User: How does a small binder grip a site where greasy and aromatic side chains lie among charges of both signs? The target is a calcium/calmodulin-dependent protein kinase II association-domain-containing protein.

Target: MRFVIAATLAFAIVQAQSAAAASSQTCAVVSEADIAKLFDRWNDSLATLNATEVAKNYADDAILLPTLSNKPRLTQAERIDYFAHFLENHPRGNVDSRVIKIGCNSAVDAGTYTFTFKDGSQVPARYTYTYEYKNGTWLISSHHSSMMPEKALAH

Starting minibinder: QPDFVVDPDASDEEFERQFREFKRAYRRFKRRYRRRRRRGEAGRADAYAAFYYYMLQANFGEDAKRRQ

Structure prediction before any mutation:
Amino acid sequence: MRFVIAATLAFAIVQAQSAAAASSQTCAVVSEADIAKLFDRWNDSLATLNATEVAKNYADDAILLPTLSNKPRLTQAERIDYFAHFLENHPRGNVDSRVIKIGCNSAVDAGTYTFTFKDGSQVPARYTYTYEYKNGTWLISSHHSSMMPEKALAH
Amino acid sequence: QPDFVVDPDASDEEFERQFREFKRAYRRFKRRYRRRRRRGEAGRADAYAAFYYYMLQANFGEDAKRRQ
């Protein structure tokens, strides 16, 4: 009956390893102000007018959900191609309202922002950025932007 | 022109037709918008329409490059 005892020990070792792995997670220490600066980094990169520089704010597997498109941009090449065209009108953003939530090596910054374009137009929109901390840097893990549902246009 | 939608599954022929129609609509919008701004007549509705076209231009341009 020596084989029954060995199987019981193997099962216990597997459960202990799973519990130890869960308890070893280390969370980066970050403030809401630090997370807010990640928008400033993205926004400042727009001034370069260089789509590759803007795309560096995004993780390699980031999800971009741009306004008025049925297609998520799931690769760096797709995000670069998107920003090559977005930058043609020289956009600048300004956050109007914001809520930040901080998790372990993750964060959400959601709210409203206004874009100013080179022709002087200013347009409000809604946003969500999610972030991940990986290899010493915070990168965008997803970005959703949408138009305001604006009934005042009827006036 | 009806609302424009960039369909990633559209044939290249259908995409090129929609993109041409979009470019015509965008040129007409830009002329009207510039005129209205010069006259001090541009308002919130004009800015919202500009944003609509700017975002669609980004989406059409990205899909055009993908098809090359």

Model: It has to cover nonpolar surface while finding partners for any polar groups it shields from water. The structures and binding effects discussed here are computed predictions, not experimental observations.

User: What do the binder mutations Y54S, L56K and G61Q do?

Model: All sit in helix 2, with unknown contacts because the starting design has no reliable placement on the target. Computed binding goes down. The variant cannot be placed either, so the cause is unclear, and the start remains the running best.

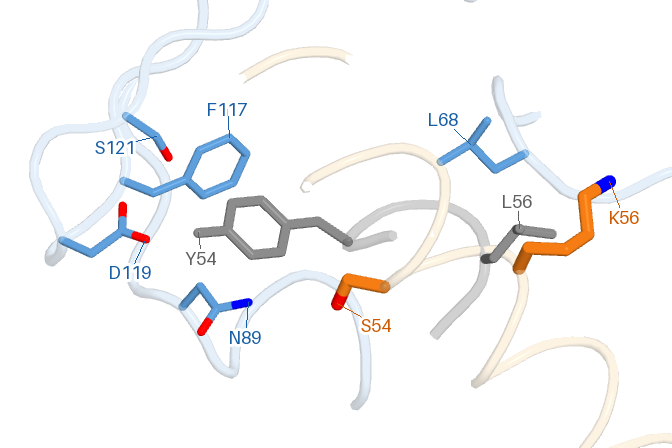
Y54S and L56K near target Leu68, Asn89 and Phe117, with old side chains gray, new ones orange and target residues blue. The close-ups each come from a single predicted structure, whose polar contacts are dashed; the description keeps to bonds found in a majority of the models.

User: And A47N?

Model: Ala47, also in helix 2, has no known partners. Predicted affinity rises, making this the running best. Asn47 rests against target Ser121, and its amide may suit that polar strand, helping the binder settle.

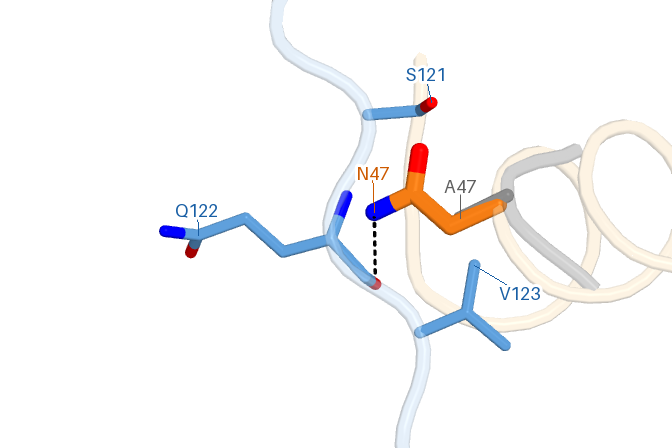
A47N beside target Ser121, Gln122 and Val123.

User: What about Y54R?

Model: Binder Tyr54 lies against target Asn89, Phe117 and Asp119, hydrogen-bonding to the last. The variant scores far below the running best and is dropped. Its position becomes uncertain, suggesting that this version of the binder depends on the ring.

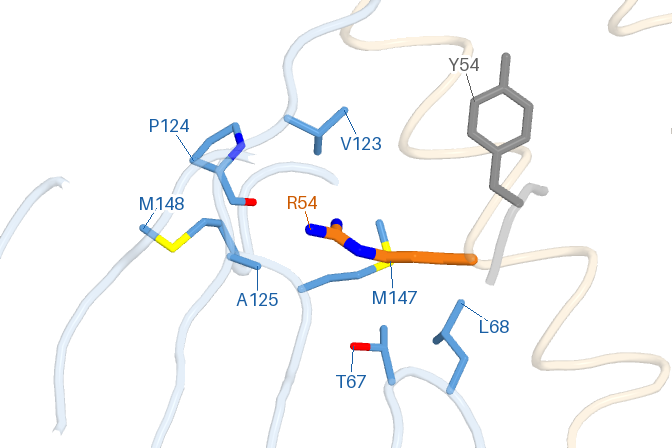
Y54R overlaid on the earlier design's pose, with target Thr67, Val123 and Met147.

User: Y48R, G61K and D63E together?

Model: In helix 2, Tyr48 touches target Val123, Pro124 and Met148, Gly61's backbone hydrogen-bonds to target His85, and Asp63 has no lasting partner. Computed binding goes down sharply, so none is kept. No dependable structure shows which mutation is responsible.

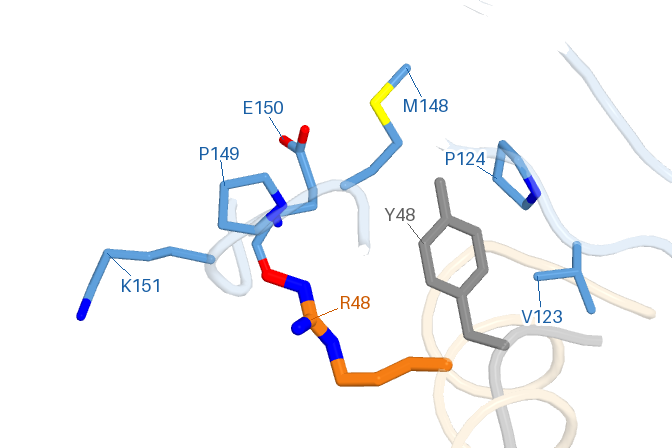
Y48R near target Val123, Met148 and Glu150.

User: G61K with E62S and K65S?

Model: Beyond Gly61 and its bond to target His85, binder Glu62 touches target Tyr82 and pairs with Arg73, but crowds the acidic Asp81. Binder Lys65 forms a salt bridge with that aspartate. Predicted affinity rises, and all three carry forward.

Lys61 meets target His85 and pairs with Glu88, Ser62 hydrogen-bonds to target Arg73 and Asp81, and Ser65 makes only light contact. Less repulsion and a new salt bridge may outweigh the contacts lost.

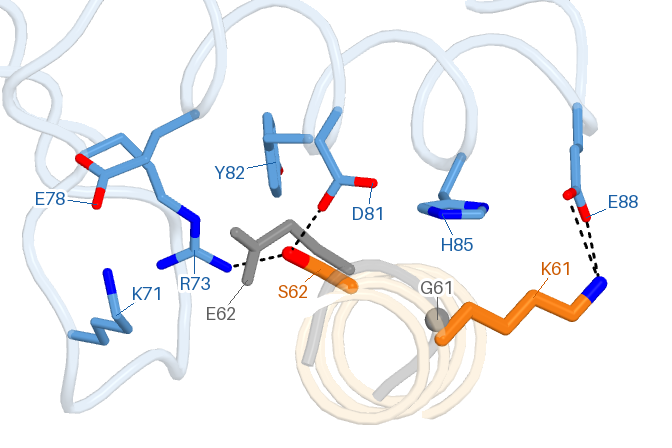
E62S and G61K with target Arg73, Asp81, His85 and Glu88.

User: How about E21R, Y48R and A58V?

Model: Glu21 in helix 1 has no stable contact. Binder Tyr48 now touches target Pro124 and Met148 and hydrogen-bonds to Glu150, while binder Ala58 meets target His85. This variant scores far above the running best and replaces it.

Arg21 stays unengaged. Arg48 lies along target Met147 and Glu150 and hydrogen-bonds to Met148's backbone, and Val58 reaches target Tyr82, His85 and Phe86. A positive charge near an acid and fuller packing against rings could both help, though their shares cannot be separated.

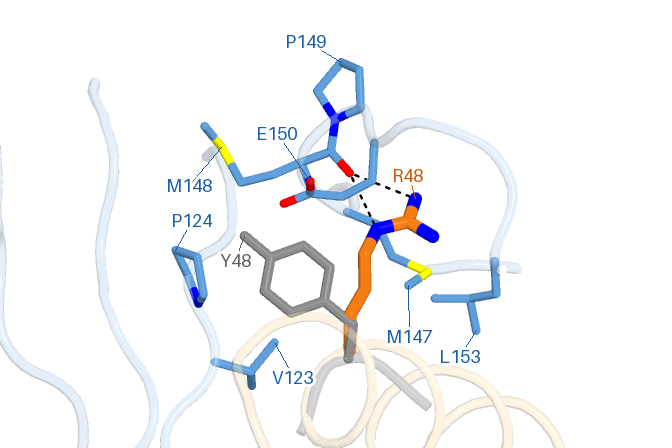
Y48R beside target Met147, Met148 and Glu150.

User: R48F, N59E and S62R?

Model: Arg48 bonds to target Met148's backbone, Asn59 to the backbone of target Thr67 and Leu68, and Ser62 to target Arg73 and Asp81. Predicted affinity falls steeply, and the set is discarded. The binder has no clear placement, perhaps because phenylalanine and glutamate side chains cannot donate the old hydrogen bonds.

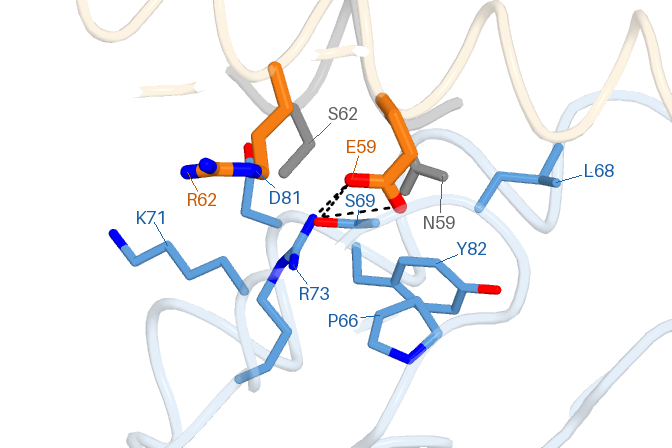
N59E and S62R near target Leu68, Arg73 and Asp81.

User: What of V5S, P8S and N47Q?

Model: In the binder's opening loop, Val5 grazes target Asn70, and Pro8 rests on target Asn70 and Lys71. Binder Asn47 skims target Ser121 through Val123. Computed binding goes far down, leaving the running best unchanged. Ser5 disengages, Ser8 retains only Lys71, and Gln47 loses Ser121, as does binder Arg37. These modest losses hardly explain so large a drop.

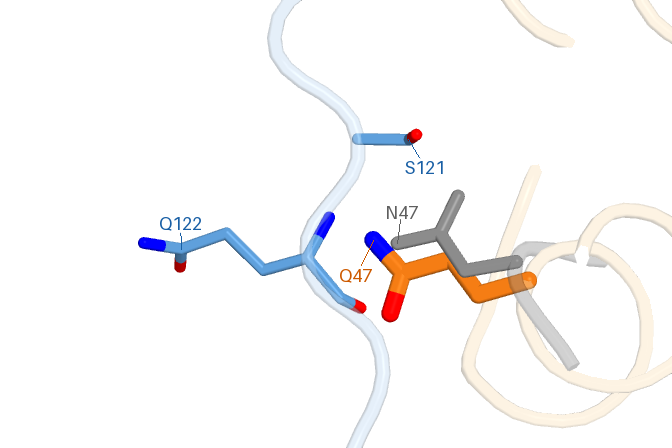
N47Q beside target Ser121 and Gln122.

User: And V6S, N47Y and R48F?

Model: Loop residue Val6 brushes target Asn70, Asn47 skims the same strand, and Arg48 engages target Met147, Met148 and Glu150. The result scores far below the running best. Ser6 disengages, Tyr47 leans on target Ser121, and Phe48 on target Pro124 and Met148. That packing may not repay the loss of arginine's charge and hydrogen bond.

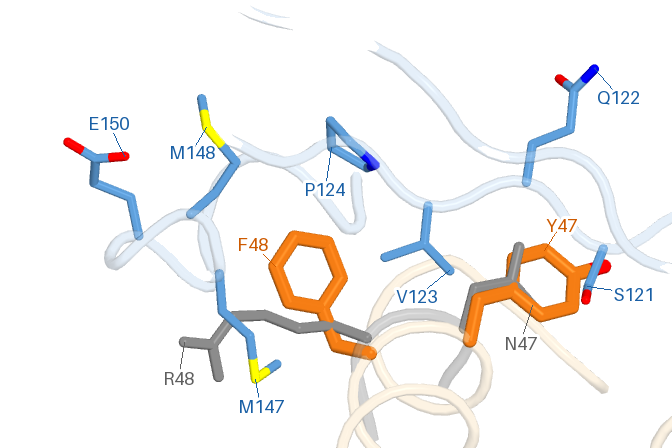
R48F and N47Y with target Ser121, Pro124 and Met148.

User: A45H, Y54N and K61N?

Model: Ala45 in helix 2 grazes target Leu153. Tyr54 touches target Phe117 and bonds to the backbone of His85, Phe86 and Asn89, while Lys61 pairs with target Glu88. Predicted affinity falls a long way, so nothing carries over. New contacts are uncertain, but the short asparagines probably cannot reach the old partners.

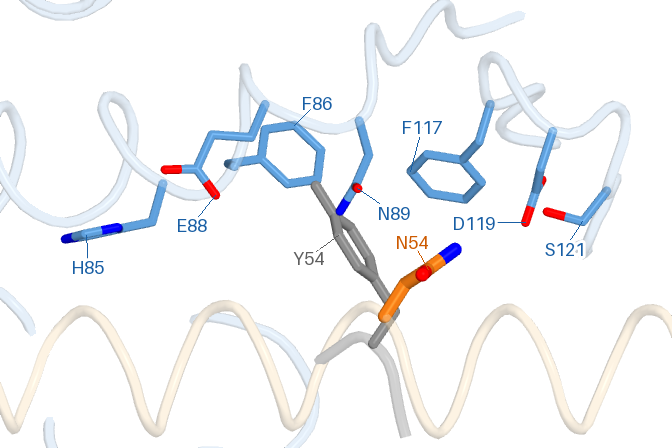
Y54N near target Phe86, Asn89 and Phe117.

User: What happens with M55Y, K61W and R66Q?

Model: Along helix 2, Met55 nestles against target Thr67, Tyr82 and Phe86, Lys61 pairs with target Glu88, and Arg66 touches target Lys71. This scores far below the running best, with no trustworthy arrangement. The bulky rings may fit poorly, and tryptophan cannot keep the salt bridge.

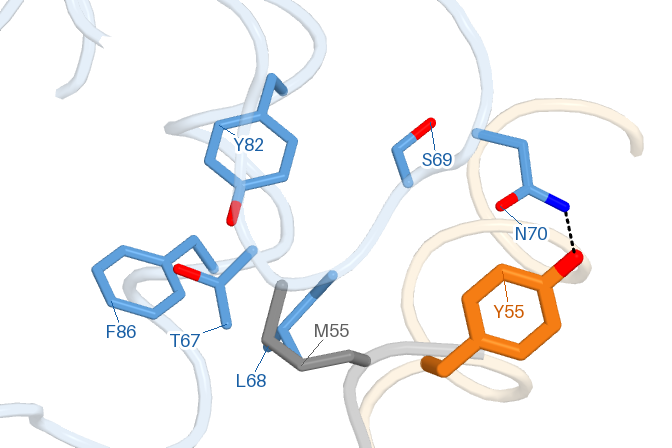
M55Y among target Thr67, Tyr82 and Phe86.

User: R44F, N59H and R66E?

Model: Arg44 in helix 2 brushes target Glu150, Asn59 bonds to target Thr67 and Leu68, and Arg66 meets target Lys71. Computed binding goes down heavily, and the running best stands. The complex is unresolved, though histidine may miss the backbone bonds that asparagine makes.

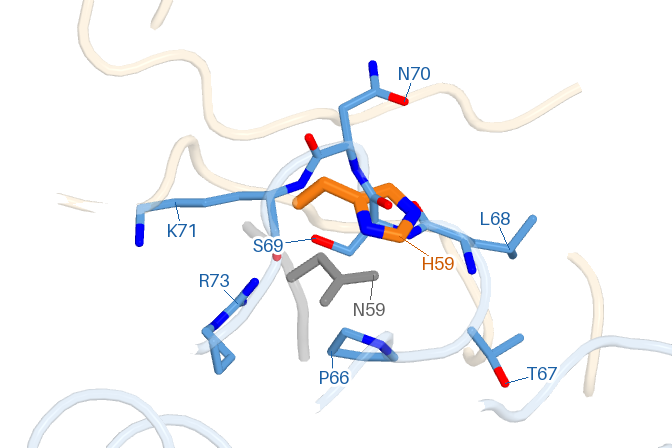
N59H overlaid on the earlier design's pose, near target Thr67, Leu68 and Ser69.

User: R36K, Y54R and R66D?

Model: Arg36 in helix 1 has no regular partner. Tyr54 contacts target His85, Phe86, Asn89 and Phe117, and Arg66 touches target Lys71. Predicted affinity rises, giving a new running best.

Lys36 stays free. Arg54 keeps target Asn89 and Phe117, adding a salt bridge to Asp119 and a hydrogen bond to Ser121. Asp66 pairs with target Lys71, although it sits near target Asp81. Better charge matching is a plausible cause. Since Y54R alone lowers computed binding in an earlier design, its effect apparently depends on the rest of the binder.

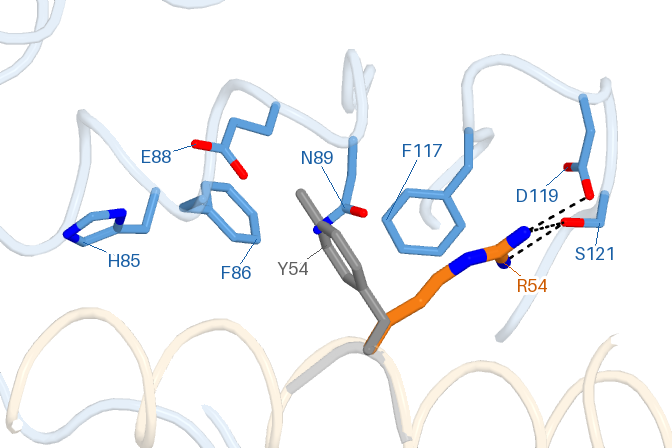
Y54R with target Asn89, Phe117, Asp119 and Ser121.

User: What does R54T do?

Model: Arg54 spans target Asn89, Phe117, Asp119 and Ser121. Computed binding goes down, so arginine stays. Thr54 still touches Asn89 and Phe117, but lacks the salt bridge and hydrogen bond, which likely explains the decline.

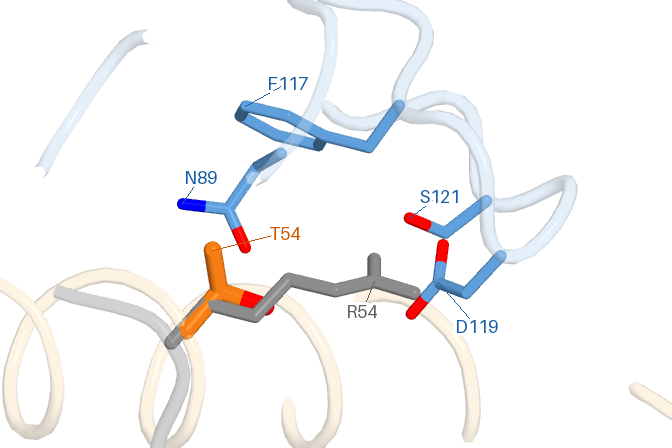
R54T near target Asn89, Phe117 and Asp119.

User: And R54Y?

Model: This replaces the same arginine, with its links to target Asp119 and Ser121. Predicted affinity falls sharply, and the mutation is dropped. Tyr54 regains its bonds to the backbone of target His85, Phe86 and Asn89, which seem worth less here than arginine's links. The contacts do not explain why tyrosine fares worse than threonine.

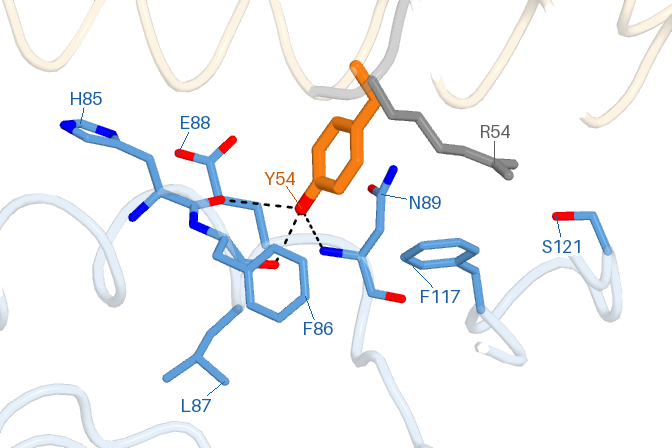
R54Y beside target His85, Phe86, Asn89 and Phe117.

User: How about R48T?

Model: Arg48 lies against target Met147 and Glu150 and bonds to Met148's backbone. The variant scores below the running best. Thr48 only grazes target Val123, Met147 and Lys151, and is probably too short to hold that loop.

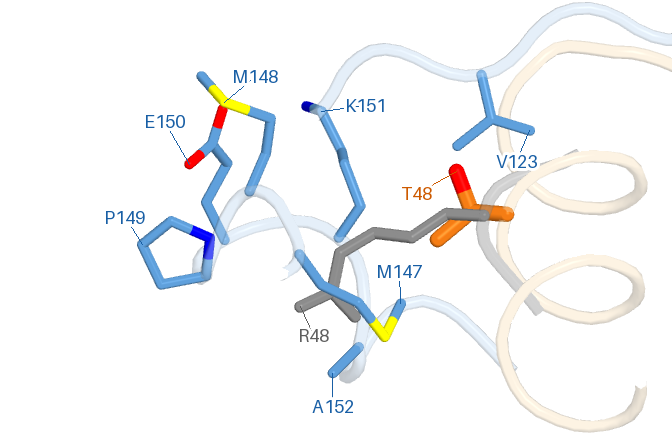
R48T near target Met147, Met148 and Glu150.

User: P8T?

Model: Pro8 in the binder's loop rests on target Lys71. Computed binding goes down, and proline is retained. Thr8 touches the same lysine, so contacts offer no explanation, though proline's rigidity may matter.

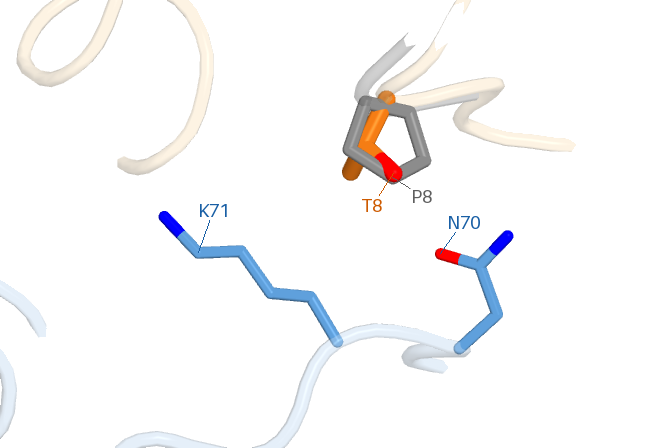
P8T beside target Asn70 and Lys71.

User: And S62E?

Model: Ser62 hydrogen-bonds to target Arg73 and Asp81. Predicted affinity falls greatly, so serine stays. Glu62 forms a salt bridge with Arg73 but presses against Asp81, and binder Ser65 loses a bond to target His85. Repulsion between the acids likely outweighs the new pairing.

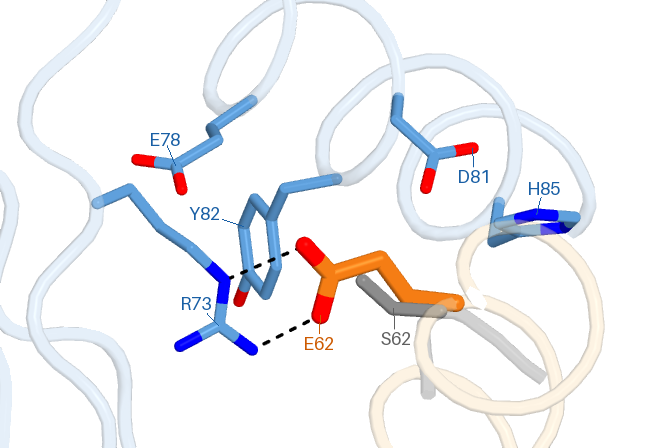
S62E with target Arg73, Asp81 and His85.

User: Which design comes out best overall?

Model: The one carrying E21R, R36K, A47N, Y48R, Y54R, A58V, G61K, E62S, K65S and R66D, whose predicted affinity is far above the start's.

Its sequence: QPDFVVDPDASDEEFERQFRRFKRAYRRFKRRYRRKRRRGEAGRADNRAAFYYRMLQVNFKSDASDRQ

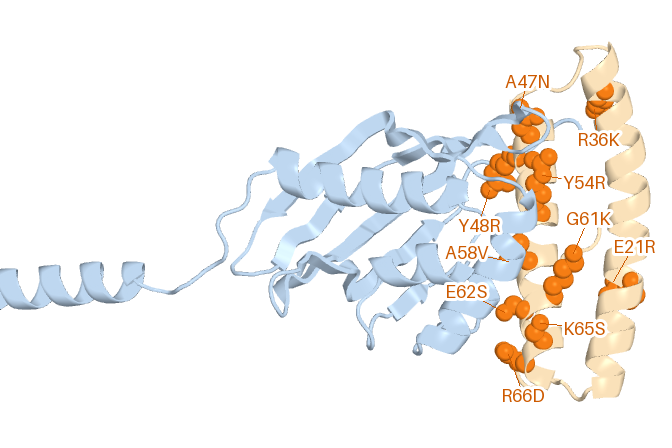
The whole final complex, with the target pale blue, the binder pale orange and side chains that differ from the start as orange spheres.

User: So what does this target want from a binder?

Model: The predictions favor a helix with a nonpolar center and well-matched polar edges. Binder Phe51, Tyr52, Met55 and Val58 cover a surface that includes target Leu68, Phe86, Phe117 and Met147, although no variant tests these positions singly.

Single mutations support asparagine at binder position 47, proline at 8, a long arginine at 48 reaching target Met148's backbone, and a small, neutral serine at 62 between target Arg73 and Asp81. They also favor arginine at 54, facing target Asp119, but only in the later interface. Combined mutations give weaker support for binder Asn59 bonding to the target backbone, Lys61 opposite target Glu88, and Asp66 opposite target Lys71.

The predictions disfavor glutamate at 62, short side chains at 48 and 54 and, less certainly, large rings at 55 and 61. They suggest weighing each added charge against all its neighbors, since a salt bridge can come with a repulsion next door.